The target was a DUF465 domain-containing protein from Alphaproteobacteria.

Target sequence: MGFELSPEEIEAFTAELARLREEHRDLDSAIDALERMGAINQIQVQRLKKRKLYLKDRITQIEDALTPDIIA

Starting nanobody, numbered sequentially along the chain: EVQLVESGGRLVRTGGSLRLSCAASGFTHNDYLLGWFRQAPGKEREVVAAIRWRSGFSTHASFVKGRFTISRDNAKNTVYLQMNSLKPEDTAVYYCAAADMSSPDKDDYKVYWGQGTQVTVSS

The predicted pose of the binder on its target:
């Protein structure tokens, strides 16, 4: 690993990770509920699922930043 | 028993603003998804915006980008839709709805609908 994260950076990433995980869960369950209500069209569903994937990618990026490089 | 009463729909001019209200009663817990939906004549009902009552997490349909904002007032058990820069294509009946998110069986969401409020945007 090149540069180590400072304690302040670790705390900030950990807080953001918690917030992103909660948002991902809320969006995932909201998509499910909206689909079951029958009041959401497929274009809207695709756009919400795209946002859900974006949140997952951000979560993975932060998880990687907080995890020591085992292979290097 | 959950009841939802919409209000605030009326005739407005293009470019105008309007705030819709959805007064909720009968919540037995705080794990609900509330949303605004609309249906224009001859079109499918579509979601406008939704908000998780407990967390305040909200999402908006892409077509309203920046013009409409969903919000809640916990003290009044009321959900709002602030509508700015209104266009004739926003003309529709707007419905408030709530989905009970606390059900352990995902196939058994209880959903409650209001009666709707008419919004008409004239040129």

All structures and binding effects here were computed rather than measured, so experiments might tell a different story.

Upon R52K, A97W and K106Q, the complex was predicted to form less readily. In the starting binder, R52 in CDR2 made a salt bridge with target D26 and a hydrogen bond to target S29. In CDR3, A97 grazed target M37 and K106 had a backbone hydrogen bond to target R36. Lysine may have been a poor copy of arginine's branched polar tip, or tryptophan too bulky, but the mutant could not be placed reliably and no substitution could be singled out. The starting design remained the parent.

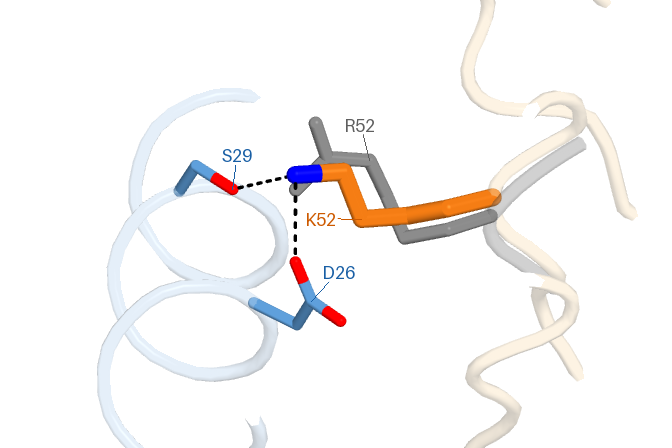
R52K beside target D26 and S29, with the old side chain in gray, the new one in orange and target residues in blue. These views use one predicted model apiece and draw its polar contacts as dashes; the text goes by what most predictions agree on, which may be fewer bonds.

With R52H, S55Y and D107W present, the binder's hold was expected to loosen. These put rings in place of polar groups that had partners on the target: R52 and S55 both bonded to target D26, and D107 formed a salt bridge with target R36. Disturbing those pairings was a plausible cost, although there was no dependable structure to confirm it.

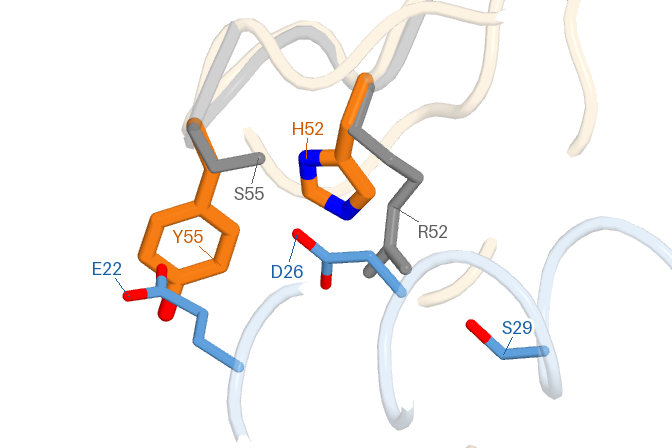
S55Y and R52H laid onto the parent's pose, near target E22, D26 and S29.

Introducing M101Y alone gave a decline in predicted binding. The binder's M101, in CDR3, lay against S29 and A33, small residues on a target helix. The tyrosine's position was uncertain, but a flexible methionine probably fitted this close approach better than a broad, rigid ring.

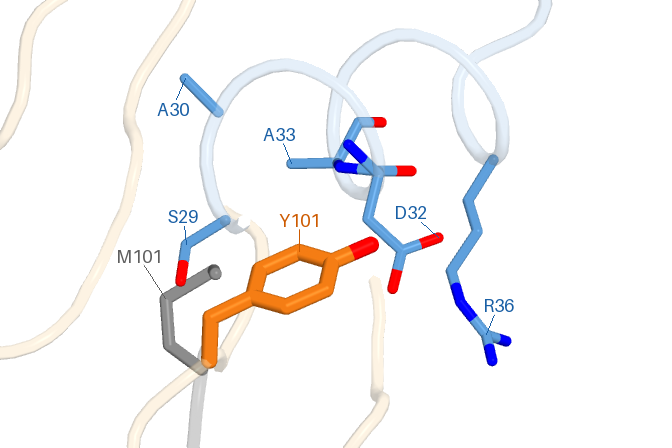
M101Y with target S29, A30, D32, A33 and R36.

Grafting K106E onto the parent left its modelled grip unchanged. The backbone hydrogen bond to target R36 disappeared, and the glutamate found no lasting partner. Since even a charge reversal made little difference, the charge at this CDR3 position seemed unimportant. The parent kept its lysine.

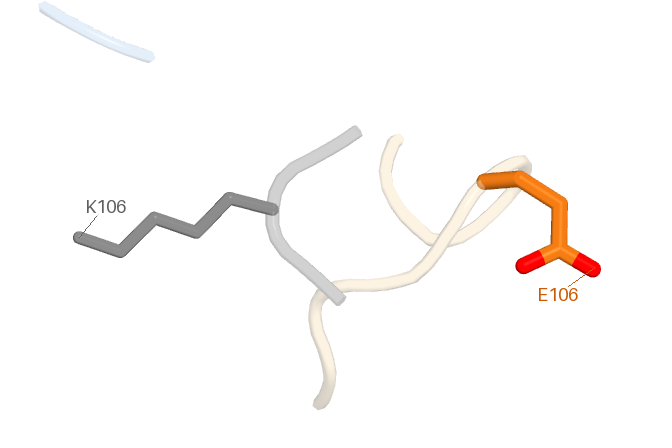
K106E with the parent laid onto the new pose and no target residue near enough to draw.

Upon S55R, the complex was predicted to form about as readily as before. Arginine might have paired with target D26, but it gave up serine's hydrogen bond and made no stable contact of its own. The binder's F57 also lost touch with target D26, and its S62 with target R47. The contacts did not explain why these losses cost so little, and serine stayed.

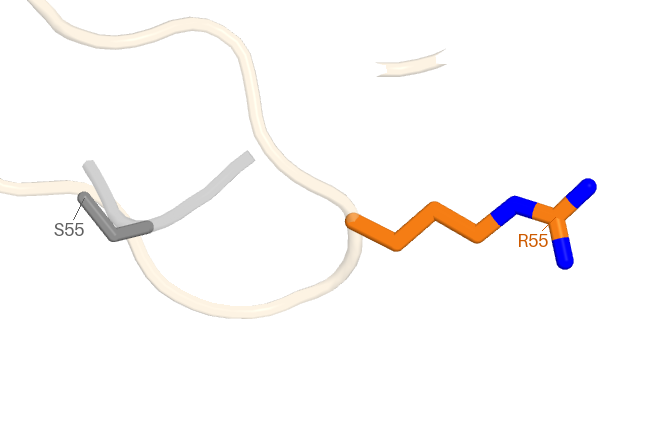
S55R with the parent laid onto the new pose and no target residue within drawing range.

With D107N in place, the computed hold stayed about level. The salt bridge to target R36 became a hydrogen bond from asparagine, which has nearly the same shape as aspartate but no charge. A negative charge here therefore appeared dispensable. The substitution was not carried forward.

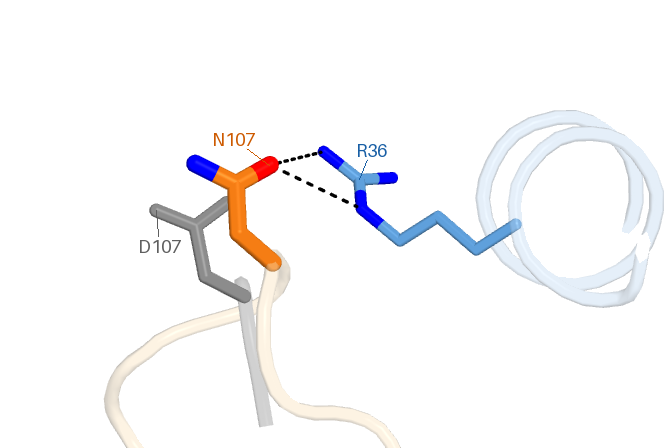
D107N next to target R36.

Introducing D107Y produced no real shift in predicted binding. The tyrosine rested against target R36 and made a backbone hydrogen bond to it, while the binder's neighboring K106 lost its own. Aromatic rings often lie well against arginine, so the new packing may have offset the missing salt bridge. The parent was again unchanged.

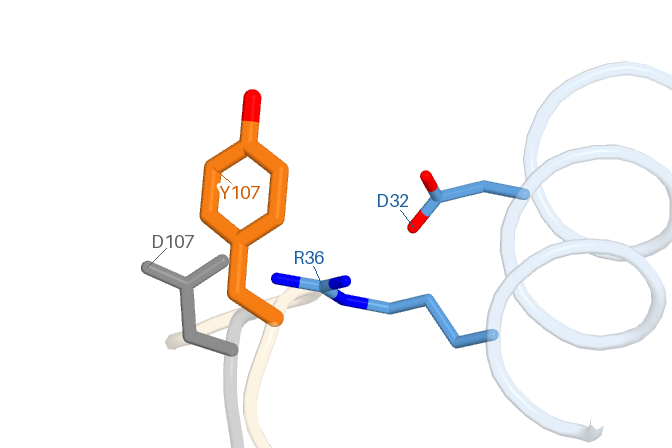
D107Y with target D32 and R36.

Grafting Y109L onto the parent improved its predicted grip. Y109 in CDR3 had hydrogen-bonded to target D32 and leaned on target D32, A33 and R36. Leucine let go of D32 and kept the packing against A33 and R36. A compact nonpolar side chain may have suited the alanine methyl and the carbon stem of the arginine better, and a hydrogen bond that competes with water is often worth little. This mutant became the parent.

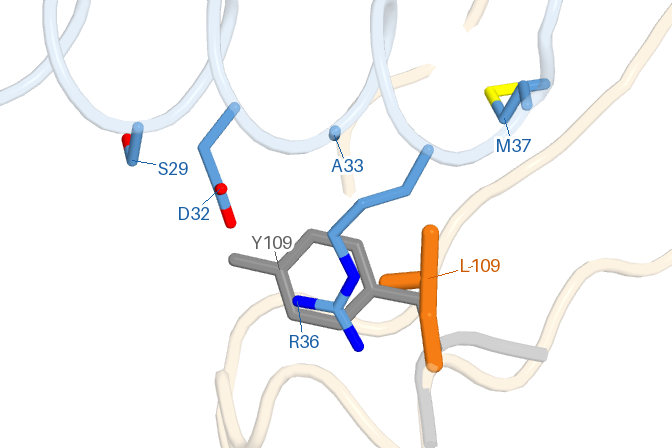
Y109L among target S29, D32, A33, R36 and M37.

Upon F57I, the complex was predicted to form far less readily. The binder's F57, in CDR2, had spread its ring across target E23, D26 and L27. With isoleucine, no convincing arrangement emerged. Shorter and branched close to the backbone, it probably could not cover the same stretch of helix despite being hydrophobic.

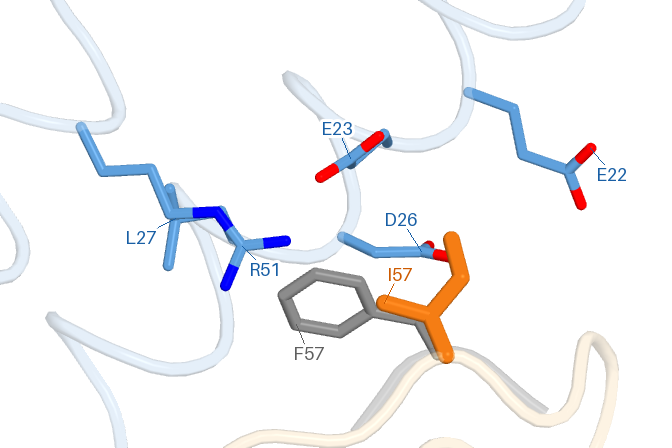
F57I laid onto the parent's pose, with target E22, E23, D26, L27 and R51.

With K106P present, the modelled hold loosened. Proline kept the backbone hydrogen bond to target R36 and even added packing against it, so the contacts did not account for the decline. Because glutamate had been tolerated here, one possibility was that proline restricted the shape of CDR3 unfavorably.

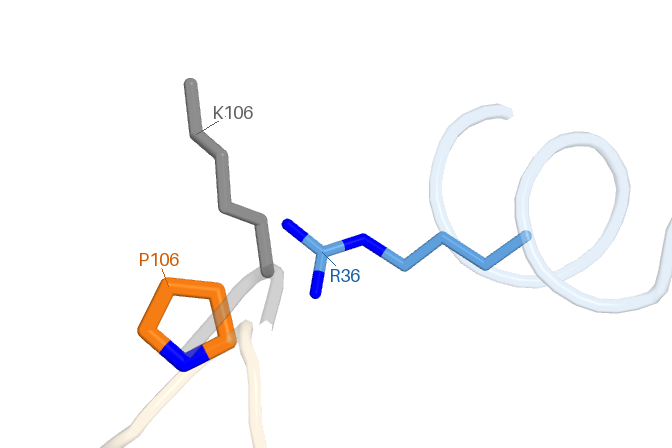
K106P beside target R36.

Introducing A99L brought a decline in predicted binding. The binder's A99, in CDR3, only brushed target M37, and a larger side chain could in principle have extended that contact. Instead, the mutant had no well-defined position on the target, suggesting there was little room for leucine.

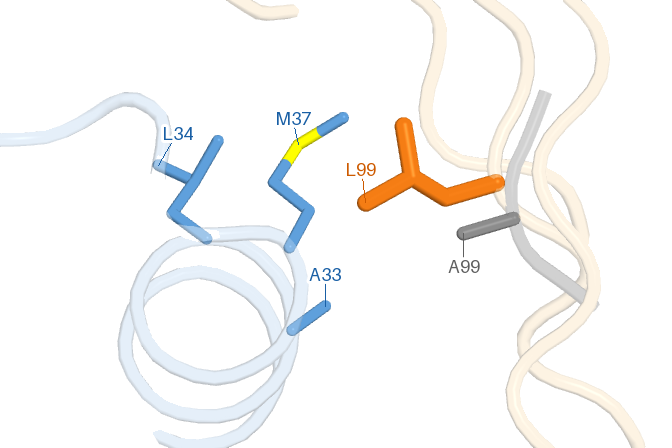
A99L facing target A33, L34 and M37.

Grafting D107E onto the parent left its computed grip much the same. In this parent, D107 was only in glancing contact with target R36, and so was the longer glutamate. Extra reach bought nothing, in line with the earlier tolerance at this position, and aspartate stayed.

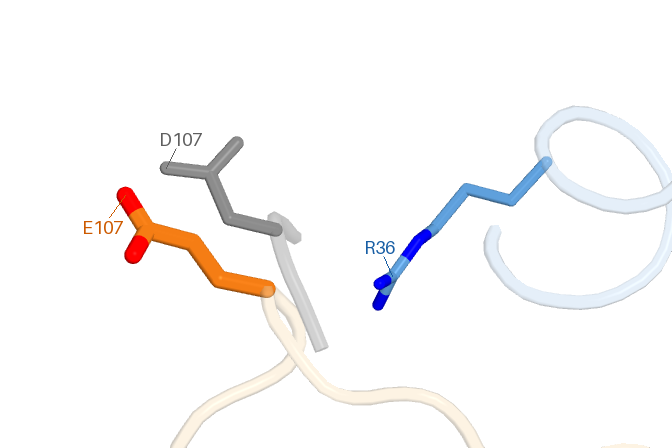
D107E near target R36.

Upon F57W, the complex was expected to form about as readily as the parent's. Tryptophan kept the packing on target E23 and L27 and traded target D26 for A30. Nearby, the binder's R52 gained a hydrogen bond to the backbone of D26 and its R54 a salt bridge to that residue, while its framework V47 lost contact with target L34. Set beside isoleucine, this suggested that a flat aromatic face mattered more than the exact ring. Phenylalanine was retained.

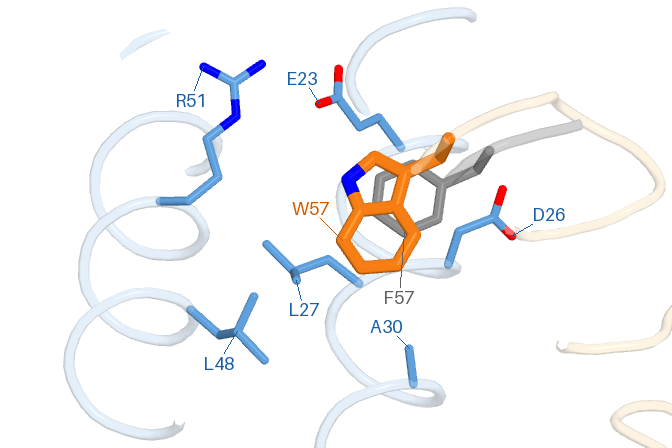
F57W with target E23, D26, L27, A30, L48 and R51.

With K106P, D108L and L109H together, the hold was predicted to loosen. In the parent, K106 had its backbone hydrogen bond to target R36, D108 just reached that residue, and L109 sat against both it and target A33. The mutant's contacts could not be established. Proline had already been unfavorable alone, and polar histidine may have been a poor replacement for leucine, but their shares could not be separated from that of D108L.

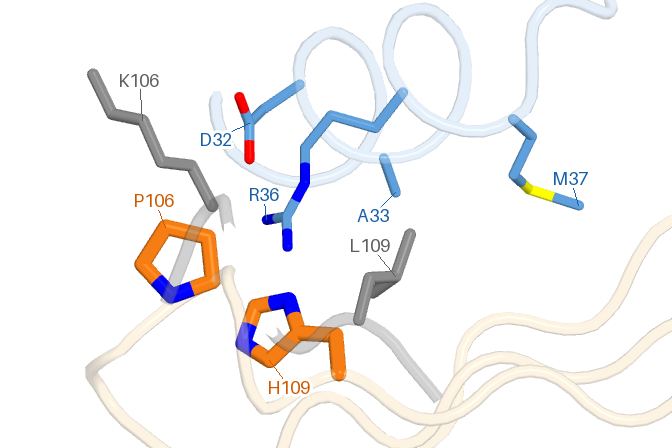
K106P and L109H laid onto the parent's pose, with target D32, A33, R36 and M37.

Introducing S55N gave an improvement in predicted binding. Asparagine hydrogen-bonded to target D26, just as serine had. Elsewhere, the binder's framework R45 gained packing against target A39, and its R52 stopped packing against D26 while keeping the salt bridge. The amide may have met the acid at a more comfortable distance, something the much longer arginine had not managed, though the contacts alone did not settle this. S55N joined Y109L in the parent.

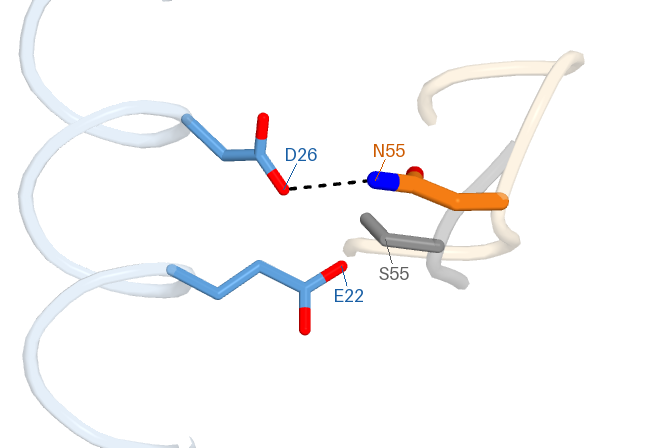
S55N beside target E22 and D26.

Grafting R52L, K106P and V111I onto that parent greatly loosened its predicted grip. Leucine could not reproduce R52's bonds to target D26 and S29, isoleucine added bulk where V111 met target M37, and proline again replaced the lysine beside target R36. Any of these could have contributed, and there was no trustworthy model of the complex to tell them apart.

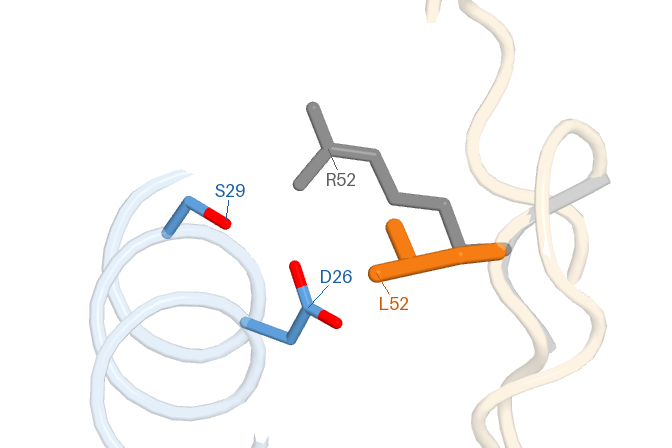
R52L laid onto the parent's pose, near target D26 and S29.

Upon F57M, the complex was predicted to form far less readily. The ring that had covered target E23, D26 and L27 was gone, and the mutant found no clear way to sit on the target. Neither flexible methionine nor branched isoleucine had stood in for phenylalanine, whereas tryptophan had, which strengthened the case for an aromatic side chain.

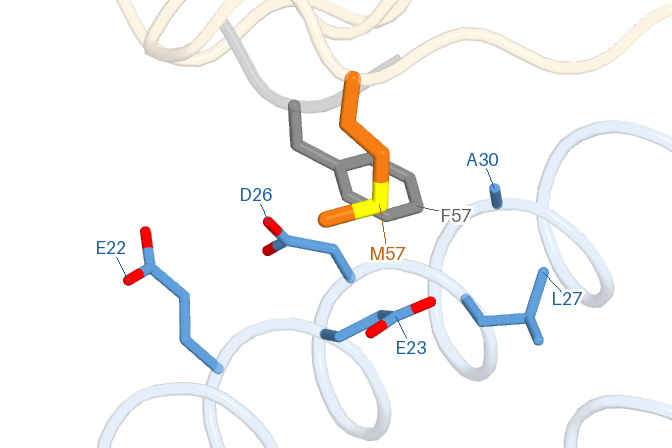
F57M with target E22, E23, D26, L27 and A30.

With D31K, R52I and D107A present, the modelled hold tightened greatly. I52 exchanged arginine's salt bridge and hydrogen bond for packing against target D26, L27 and A30. K31 in CDR1 lightly touched target D26, where aspartate had made no consistent contact, and A107 replaced a marginal contact with target R36 with a backbone hydrogen bond. The whole binder also shifted. Its V47 gained packing against target A39, Q42 and I43, while its F37 left target L34 and A39 and its R45 left target A39.

Isoleucine may have let CDR2 settle onto a nonpolar patch of the helix, with lysine offering a better charge match to the nearby acid. The gain belonged to the substitutions as a group, however, and all were carried forward.

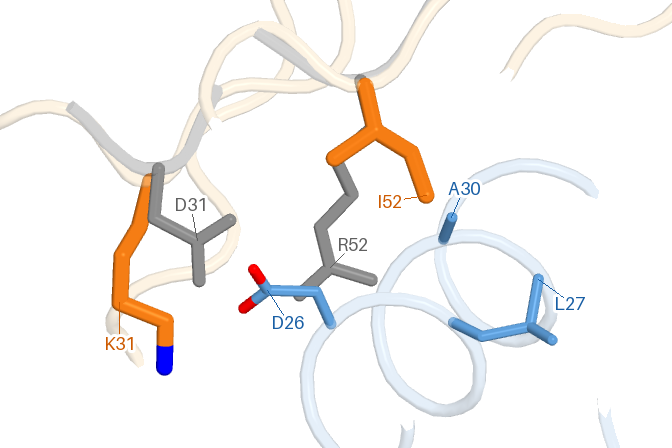
R52I and D31K with target D26, L27 and A30, the previous parent laid onto the new pose.

Introducing I52L into this parent gave a decline in predicted binding. Leucine still lay against target D26 and L27 but no longer against A30, and a new hydrogen bond from the binder's T59 to the backbone of target Q44 did not make up the difference. The two side chains are isomers, so the result pointed to shape, with isoleucine's branching apparently better placed to meet A30. Isoleucine stayed.

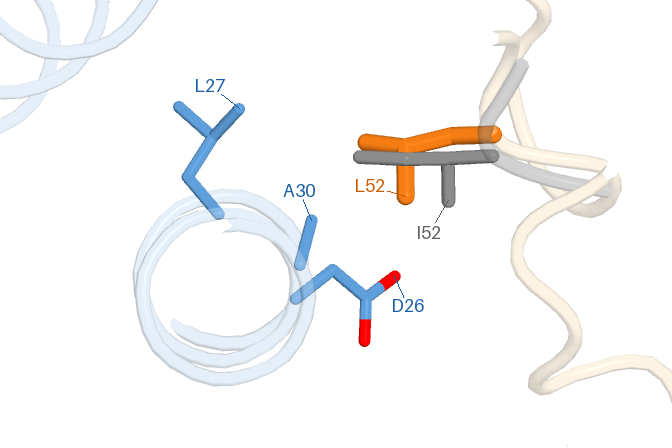
I52L against target D26, L27 and A30.

The best design of the series carried D31K, R52I, S55N, D107A and Y109L. It was predicted to bind far better than the start, with moderate confidence in the modelled interface.

Its sequence: EVQLVESGGRLVRTGGSLRLSCAASGFTHNKYLLGWFRQAPGKEREVVAAIIWRNGFSTHASFVKGRFTISRDNAKNTVYLQMNSLKPEDTAVYYCAAADMSSPDKADLKVYWGQGTQVTVSS

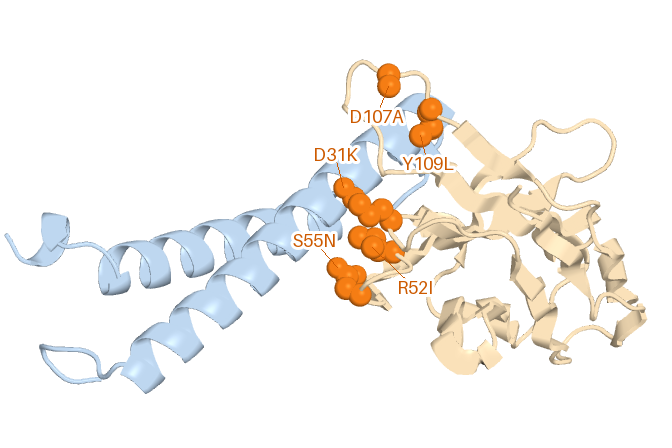
The whole final complex, with the target in pale blue, the binder in pale orange and side chains that differ from the start as orange spheres.

Overall, the predictions favored a binder that covered the target's helical face at L27, A30, A33, L34 and M37 with well-fitted nonpolar side chains. On the binder, that meant an aromatic ring at 57, isoleucine over leucine at 52, methionine over tyrosine at 101, and leucine over tyrosine at 109. In the final pose, F57 lay against target L27, R47, L48 and R51. The binder's L33 covered target A30 and L34, its F37, V111 and W113 gathered around target M37, and its V47 met the target's A39, Q42 and I43, although none of those residues was varied alone.

Polar contacts surrounded this core. The binder's R54 formed salt bridges with target E22 and D26, and backbone hydrogen bonds reached target R36, Q42, Q44 and R47. Asparagine was favored at binder position 55, though its bond to D26 was not among the final contacts. Position 107 accepted varied side chains and did not need a charge to match target R36. The predictions argued against a nonaromatic residue at 57 above all, and also against leucine in place of the small alanine at 99, tyrosine at 101 and proline at 106.